Student: The target is glyoxylate reductase from Halobacteria: MRVLVTDPIADAGIERLRAAGHEVVTAYDAAGTALLDAVADADGLIVRSGTDVTEELFAAAPDLQIVGRAGIGVDNIDIDAATDHGVIVANAPEGTSAQLPNTPLE

The starting antibody Fv, numbered sequentially along each chain: VH: EVQLLQSGAELVRPGALVKLSCKASGFSVTKLIIHWVKQRPEQGLEWFGWIFPAIGLTIYDPKFQGKASITADTSSNTAYLQLSSLTSEDTAVYYCAGMKKLYSPLEYWGQGTSVTVSS VL: DVLMTQTPLSLPVSLGDQASISCRSSQSLLLSKDNNILEWYLQKPGQSPKLLIYKASNRASGVPDRFSGSGSGTDFTLKISRVEAEDLGVYYCFQGLYYPNTFGGGTKLEIK

Computed backbone of the complex, before any changes:
Amino acid sequence: MRVLVTDPIADAGIERLRAAGHEVVTAYDAAGTALLDAVADADGLIVRSGTDVTEELFAAAPDLQIVGRAGIGVDNIDIDAATDHGVIVANAPEGTSAQLPNTPLE
Amino acid sequence: EVQLLQSGAELVRPGALVKLSCKASGFSVTKLIIHWVKQRPEQGLEWFGWIFPAIGLTIYDPKFQGKASITADTSSNTAYLQLSSLTSEDTAVYYCAGMKKLYSPLEYWGQGTSVTVSS
Amino acid sequence: DVLMTQTPLSLPVSLGDQASISCRSSQSLLLSKDNNILEWYLQKPGQSPKLLIYKASNRASGVPDRFSGSGSGTDFTLKISRVEAEDLGVYYCFQGLYYPNTFGGGTKLEIK
Repeated sequence: MRVLVTDPIADAGIERLRAAGHEVVTAYDAAGTALLDAVADADGLIVRSGTDVTEELFAAAPDLQIVGRAGIGVDNIDIDAATDHGVIVANAPEGTSAQLPNTPLE
Repeated sequence: EVQLLQSGAELVRPGALVKLSCKASGFSVTKLIIHWVKQRPEQGLEWFGWIFPAIGLTIYDPKFQGKASITADTSSNTAYLQLSSLTSEDTAVYYCAGMKKLYSPLEYWGQGTSVTVSS
Repeated sequence: DVLMTQTPLSLPVSLGDQASISCRSSQSLLLSKDNNILEWYLQKPGQSPKLLIYKASNRASGVPDRFSGSGSGTDFTLKISRVEAEDLGVYYCFQGLYYPNTFGGGTKLEIK
């Protein structure tokens, strides 16, 4: 999949994604229109705390399937918007958590 | 063009194990969520679960979780359904079906794999 | 589990008739406003199921406009305005909102 990384993560994380066969594109410090343009072709998005993932972002990313948050927490991600757009939200250090209606807490 | 090609028919004995394959072509399996669906002879469709191969996430119907194991191998662009402890109730056609995103429809269907459990 | 109840189970028609198939769910299928996670599939004899309608009312690519879906929440209808021979087979409704995902029991459209 085509994975956009908008906040700096360890080089080892980038290498693991590429080794798994993903196309990794970095756009550190992208904001506003630049962020919306960068995300338009993405299948996955990796953020930390530096990027707000909003309804506007989801609307600009019709092919987006998953947002991964490196680190703890997901408060910069609009979970209701992710659900409306069919996007899985995952937190890598704590494993995978999906924000789906009707899914039991795992 | 996304196409899902399933493995060939299986004739197996009760108590055996079978592993069915569903190979994607024209598209990376990491861009799909692959569902598995059972259809017994002259009966309806019964959903087993799905896998999102990009992250290895699976969801099962709890009624089949001990019967079915859903996996994928992204290097071969293939999803798998493993059925264990086979009985005559497992005689059916098994379909894989692909969807692009959560809450999207099952747009792509494999041709089905017939499994016959015979003593 | 969300129960999907289709009626009728068998629908004999003459070619050119209008056909109407009902699907009722035991829970609302609304994900959000106007977004029902409800699909219709046709399975012709000896074939895999094929998507006809998604989000209750949107026709899939290549599906003729004589097929229409309607309804919201728990009550859904598939209509065929003029049945053709190629429309014969078993129709299934499907909900993708709740796990386990569930199919309706099917409606066989067949010649009188």

All structures and binding outcomes here are computed predictions, not measurements.

The first trial puts tyrosine in place of VH Lys31 and methionine in place of VH Tyr103. What happens?

Tutor: Predicted affinity is far lower, with no reliable binding arrangement. The lysine forms a salt bridge with target Asp43, which neutral tyrosine cannot, and VH Tyr103 rests on target Pro101. Either change could be responsible.

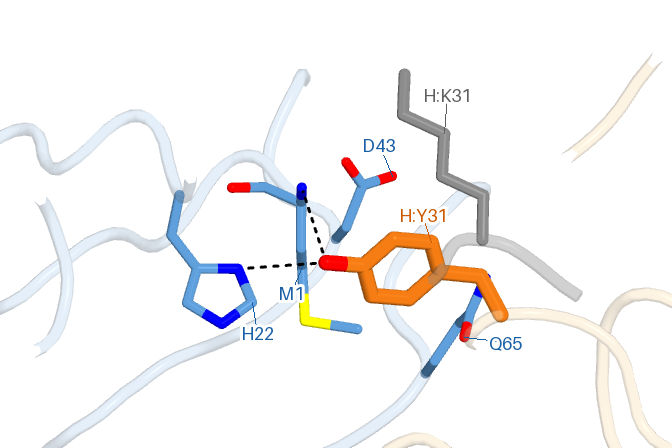
Tyrosine in place of VH Lys31 near target Asp43 and Gln65, with the old side chain gray, the new orange and target residues blue. In every panel, a dashed line is a polar contact in that particular model; the text counts only contacts that most of the models share.

Student: What about arginine in place of VH Lys101, with valine in place of VH Leu102?

Tutor: Again predicted affinity falls sharply, and placement is uncertain. The lysine hydrogen-bonds to the target backbone at Pro62, Leu64 and His85, where arginine's broader tip may not fit. Valine may be too short to copy leucine's contact with target Gly86 and Ile88.

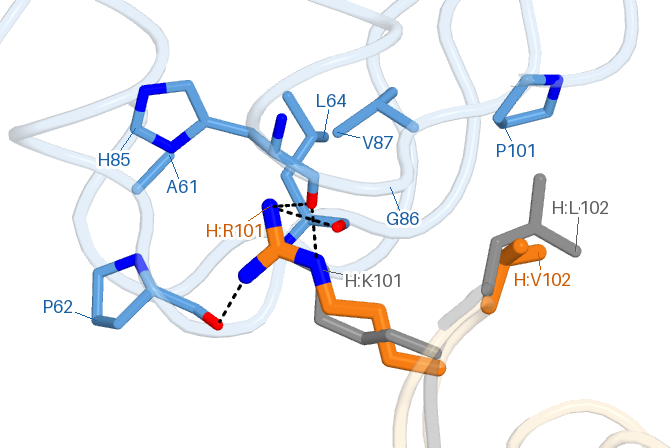
The VH Lys101 and Leu102 substitutions near target Pro62, Leu64, His85 and Gly86.

Student: And isoleucine in place of VH Phe52, with asparagine in place of VH Tyr103?

Tutor: Predicted affinity is much lower, and the model finds no dependable complex. Both aromatic rings go, including the phenylalanine lying against target Met1, Gln65, Ile66 and Ile88. Lost packing is a plausible cause.

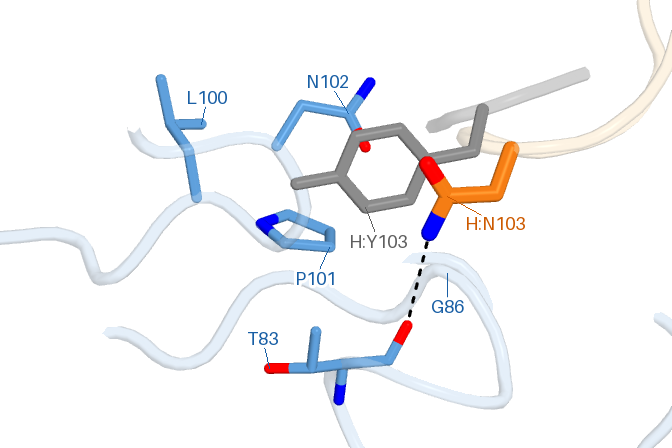
Asparagine in place of VH Tyr103 near target Gly86 and Pro101.

Student: Next comes phenylalanine in place of VL Leu31 and leucine in place of VL Tyr98.

Tutor: Predicted affinity drops steeply, leaving the docking unresolved. The original leucine only grazes target Thr83 and Asp84, and the tyrosine makes no consistent contact, so the contacts don't explain this.

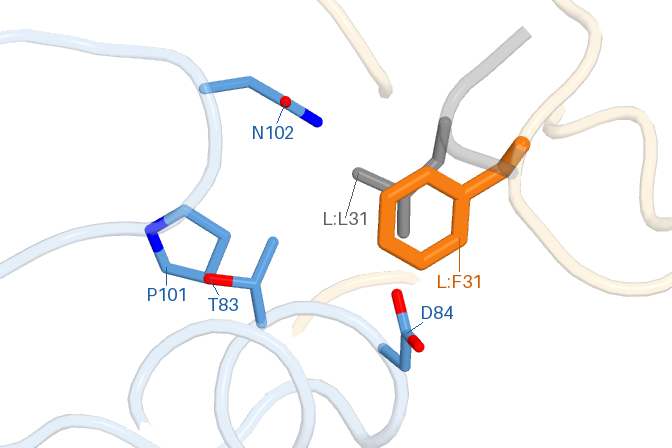
Phenylalanine in place of VL Leu31 near target Thr83 and Asp84.

Student: How does leucine in place of VH Phe52 fare with arginine in place of VH Lys100?

Tutor: Predicted affinity is about unchanged. Leucine only brushes target Gln65 and Ile88, and position 100 loses its backbone hydrogen bond to that glutamine. VL Leu31 settles against target Thr83, perhaps compensating. The starting design remains the current lead.

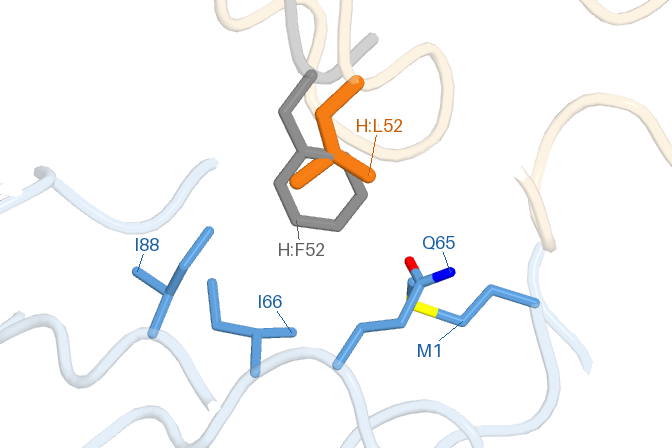
Leucine in place of VH Phe52 near target Gln65 and Ile88.

Student: What of threonine in place of VH Leu57 and serine in place of VH Lys101?

Tutor: Predicted affinity is lower, and the antibody binds differently. Threonine hydrogen-bonds to the backbone of target Asn91, and serine to that of target Val89. Serine is probably too short to keep lysine's anchoring bonds.

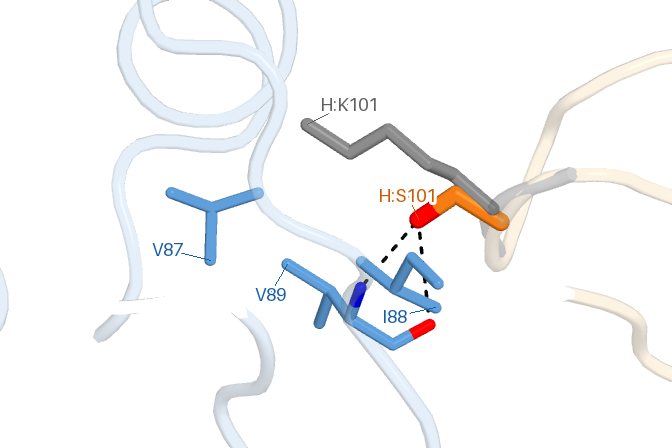
Serine in place of VH Lys101 near target Ile88 and Val89, with the old binder laid onto the new pose.

Student: Suppose we have histidine in place of VH Phe52 and glycine in place of VH Leu102.

Tutor: That gives far lower predicted affinity and no trustworthy arrangement. Both original side chains touch target Ile88. A more polar ring and a missing side chain probably cover that hydrophobic spot poorly.

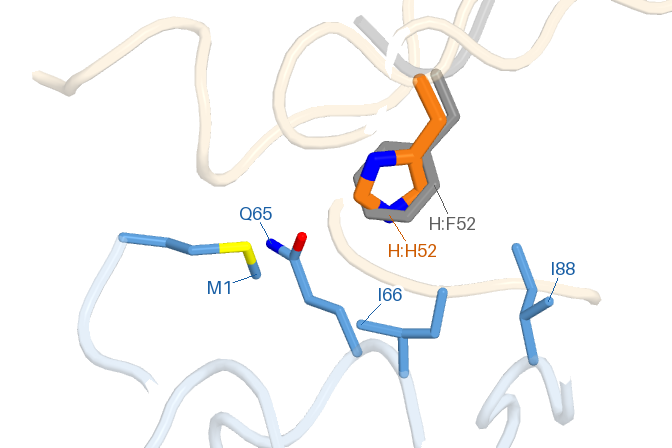
Histidine in place of VH Phe52 near target Ile66 and Ile88.

Student: And tyrosine in place of VL Leu31, with glycine in place of VL Leu97?

Tutor: Predicted affinity goes down. Tyrosine adds packing and hydrogen bonds around target Asp84 and Leu105, while glycine, like the leucine before it, hardly touches the target. However, VH Thr30 loses its hydrogen bond to target Met1, so local gains may cost contact elsewhere.

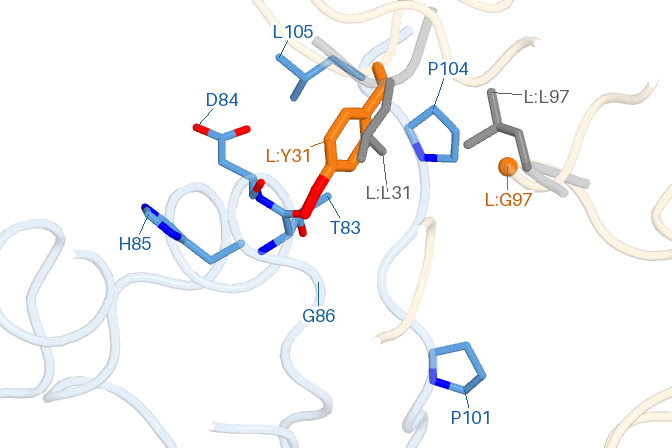
The VL Leu31 and Leu97 substitutions near target Asp84, Pro104 and Leu105.

Student: What about arginine in place of both VH Lys31 and VH Lys100?

Tutor: Predicted affinity is far higher, making this the current lead. VH Arg31 keeps the salt bridge to target Asp43 and adds packing against target Met1, while VH Arg100 gains a salt bridge to target Asp63. Both keep their backbone bonds to target Gln65. Arginine's long reach and spread-out charge probably suit these acids, though neither substitution is tested alone.

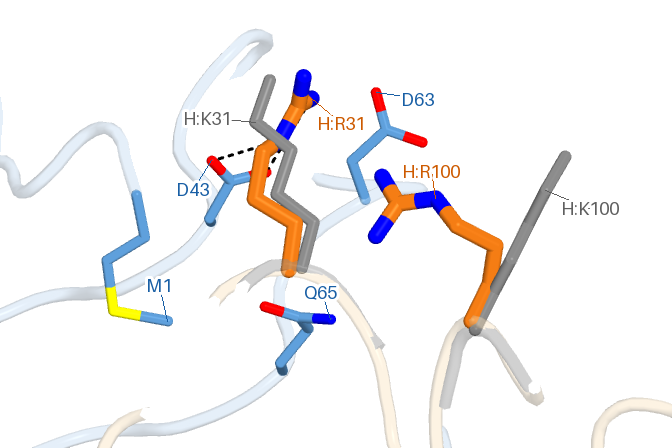
Arginine in place of VH Lys31 and Lys100 near target Asp43, Asp63 and Gln65.

Student: On that background, how about phenylalanine in place of VH Ile33 and isoleucine in place of VH Leu102?

Tutor: Predicted affinity rises, and both carry forward. Position 33, previously without steady contact, now reaches target Gln65 and Ile88, plausibly filling a gap. VH Ile102 retains leucine's packing on target Gly86, Ile88 and Pro101, although a backbone hydrogen bond to the glycine disappears.

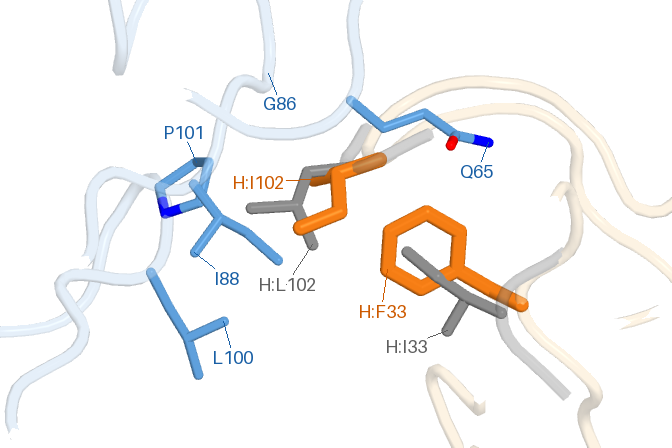
The VH Ile33 and Leu102 substitutions near target Gln65, Gly86 and Ile88.

Student: Then valine in place of both VH Trp50 and VH Leu57?

Tutor: Predicted affinity is much lower. Both larger side chains press on target Leu100 in the current lead. With valines the antibody shifts, bringing these positions toward target Leu105, and VH Arg31 leaves target Met1. Bulk here may steady the whole interface.

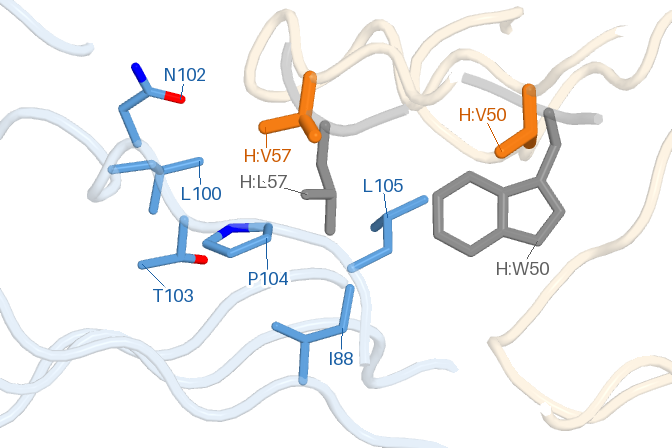
Valine in place of VH Trp50 and Leu57 near target Leu100 and Leu105.

Student: What follows from tryptophan in place of VH Tyr103 and phenylalanine in place of VL Leu97?

Tutor: Higher predicted affinity, so this becomes the current lead. Tryptophan keeps the packing on target Gly86 and Pro101 and adds a hydrogen bond to the backbone of target Thr83, presumably through its ring nitrogen. VL position 97 loses its backbone bond to target Asn102. The contacts point toward tryptophan, without isolating its effect.

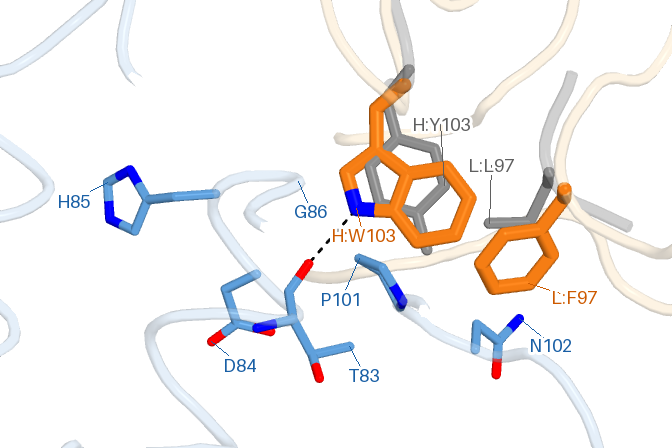
The VH Tyr103 and VL Leu97 substitutions near target Thr83, Pro101 and Asn102.

Student: Now leucine in place of VH Phe52, with proline in place of VH Arg100?

Tutor: Predicted affinity falls a long way. Proline keeps the backbone bond to target Gln65 but forfeits the current lead's salt bridges to target Asp43 and Asp63. Leucine again makes only glancing contact. Since it is tolerated earlier alongside arginine, proline is the likelier cause, although the backgrounds differ.

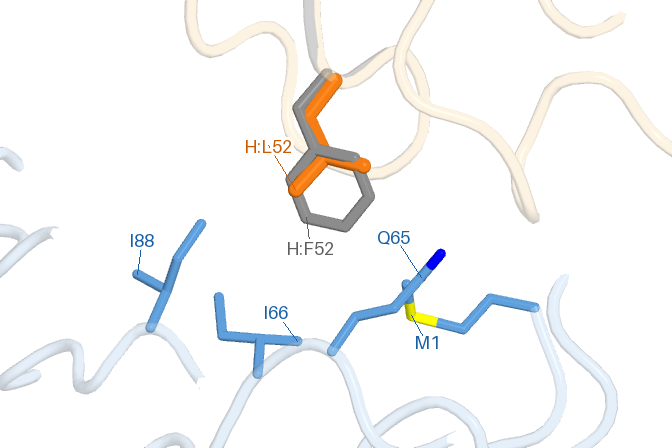
Leucine in place of VH Phe52 near target Met1, Gln65, Ile66 and Ile88.

Student: And serine in place of VH Thr30, with phenylalanine in place of VH Ile59?

Tutor: Predicted affinity holds roughly level, and neither is kept. Serine preserves the hydrogen bond to target Met1's backbone but loses touch with target His22, while phenylalanine takes over isoleucine's contact with target Leu100. Each retains its predecessor's basic chemistry.

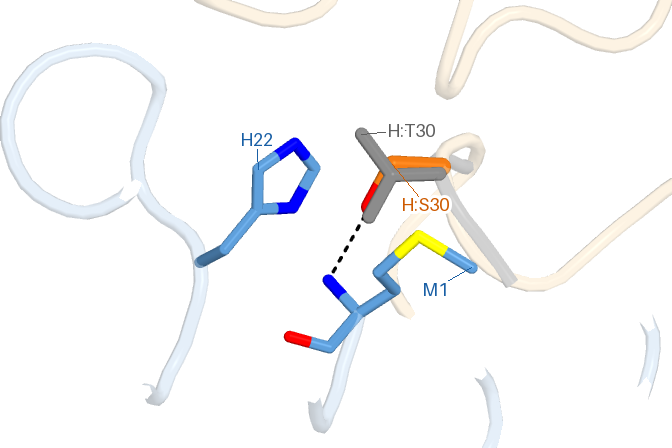
Serine in place of VH Thr30 near target Met1 and His22.

Student: What about arginine in place of VH Ile55 and tyrosine in place of VH Leu57?

Tutor: Predicted affinity is far lower, with no convincing placement. The original residues meet target Ile66 and Leu100, respectively. Those hydrophobic partners may not accommodate a charge or a bulkier ring.

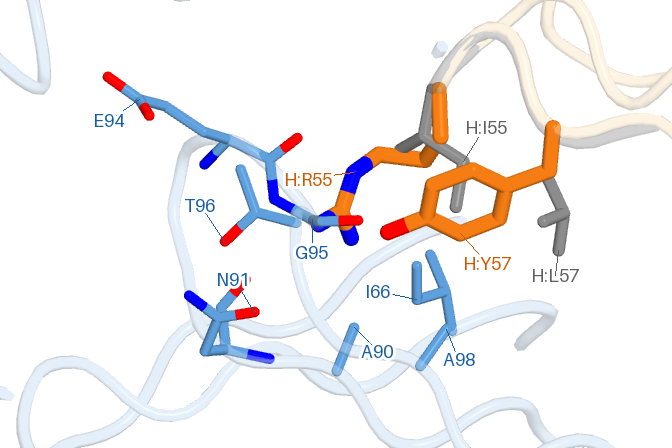
The VH Ile55 and Leu57 substitutions near target Ile66 and Asn91, with the variant laid onto the earlier pose.

Student: How about asparagine in place of VH Arg31 and leucine in place of VL Tyr99?

Tutor: Predicted affinity declines. Asparagine avoids arginine's close approach to the like charge of target Arg2, but offers target Asp43 only a hydrogen bond, and VH Arg100 loses its salt bridges too. Leucine touches target Asn102 where tyrosine touches target Thr103. Weaker charge pairing is a reasonable explanation.

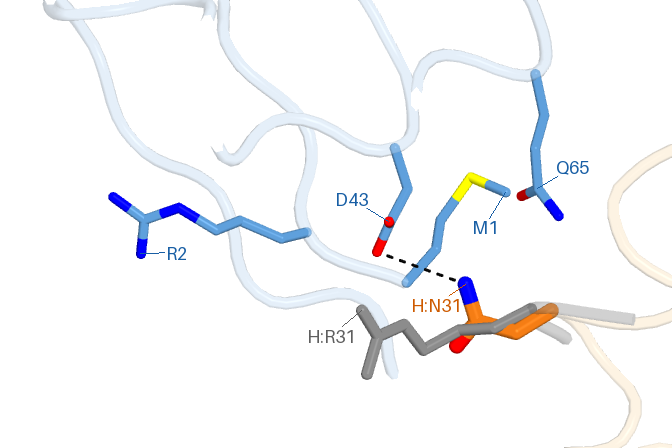
Asparagine in place of VH Arg31 near target Arg2 and Asp43.

Student: And arginine in place of VH Phe33, with leucine in place of VH Ala54?

Tutor: Predicted affinity is sharply lower, and the complex is poorly defined. Arginine would put charge beside target Ile88, while leucine may crowd target Met1, where alanine fits.

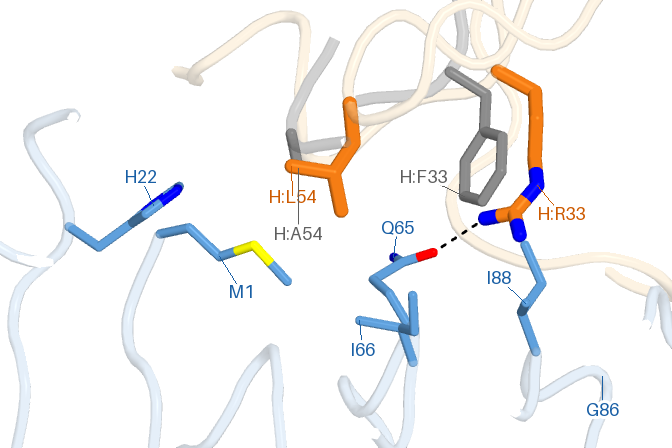
The VH Phe33 and Ala54 substitutions near target Met1 and Ile88.

Student: Which design is best overall?

Tutor: The current lead, with VH Arg31, Phe33, Arg100, Ile102 and Trp103, plus VL Phe97. Its modelled interface is confident, and its predicted affinity is far above the starting design's.

Its sequence: VH: EVQLLQSGAELVRPGALVKLSCKASGFSVTRLFIHWVKQRPEQGLEWFGWIFPAIGLTIYDPKFQGKASITADTSSNTAYLQLSSLTSEDTAVYYCAGMRKIWSPLEYWGQGTSVTVSS VL: DVLMTQTPLSLPVSLGDQASISCRSSQSLLLSKDNNILEWYLQKPGQSPKLLIYKASNRASGVPDRFSGSGSGTDFTLKISRVEAEDLGVYYCFQGFYYPNTFGGGTKLEIK

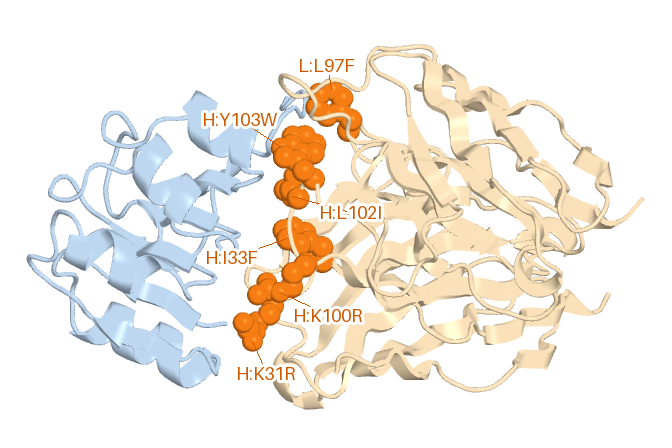
The whole final complex, target pale blue and binder pale orange, with changed side chains as orange spheres.

Student: So what does this target want from a binder?

Tutor: The predictions favor an interface carried mostly by VH. They favor arginine at VH 31 and 100 facing target Asp43 and Asp63, and lysine at VH 101 reaching the target backbone. Hydrophobic side chains at VH 33, 52, 55 and 102 cover target Ile66 and Ile88, while those at VH 50, 57 and 59 meet target Leu100. Tryptophan at VH 103 combines packing with a hydrogen bond, and VH 30 suits a small hydroxyl-bearing residue.

They disfavor removing those positive charges, putting charge against the hydrophobic patches, shrinking VH 50 and 57 together, or enlarging VH 54. Because the substitutions come in pairs, each single-position preference remains an inference.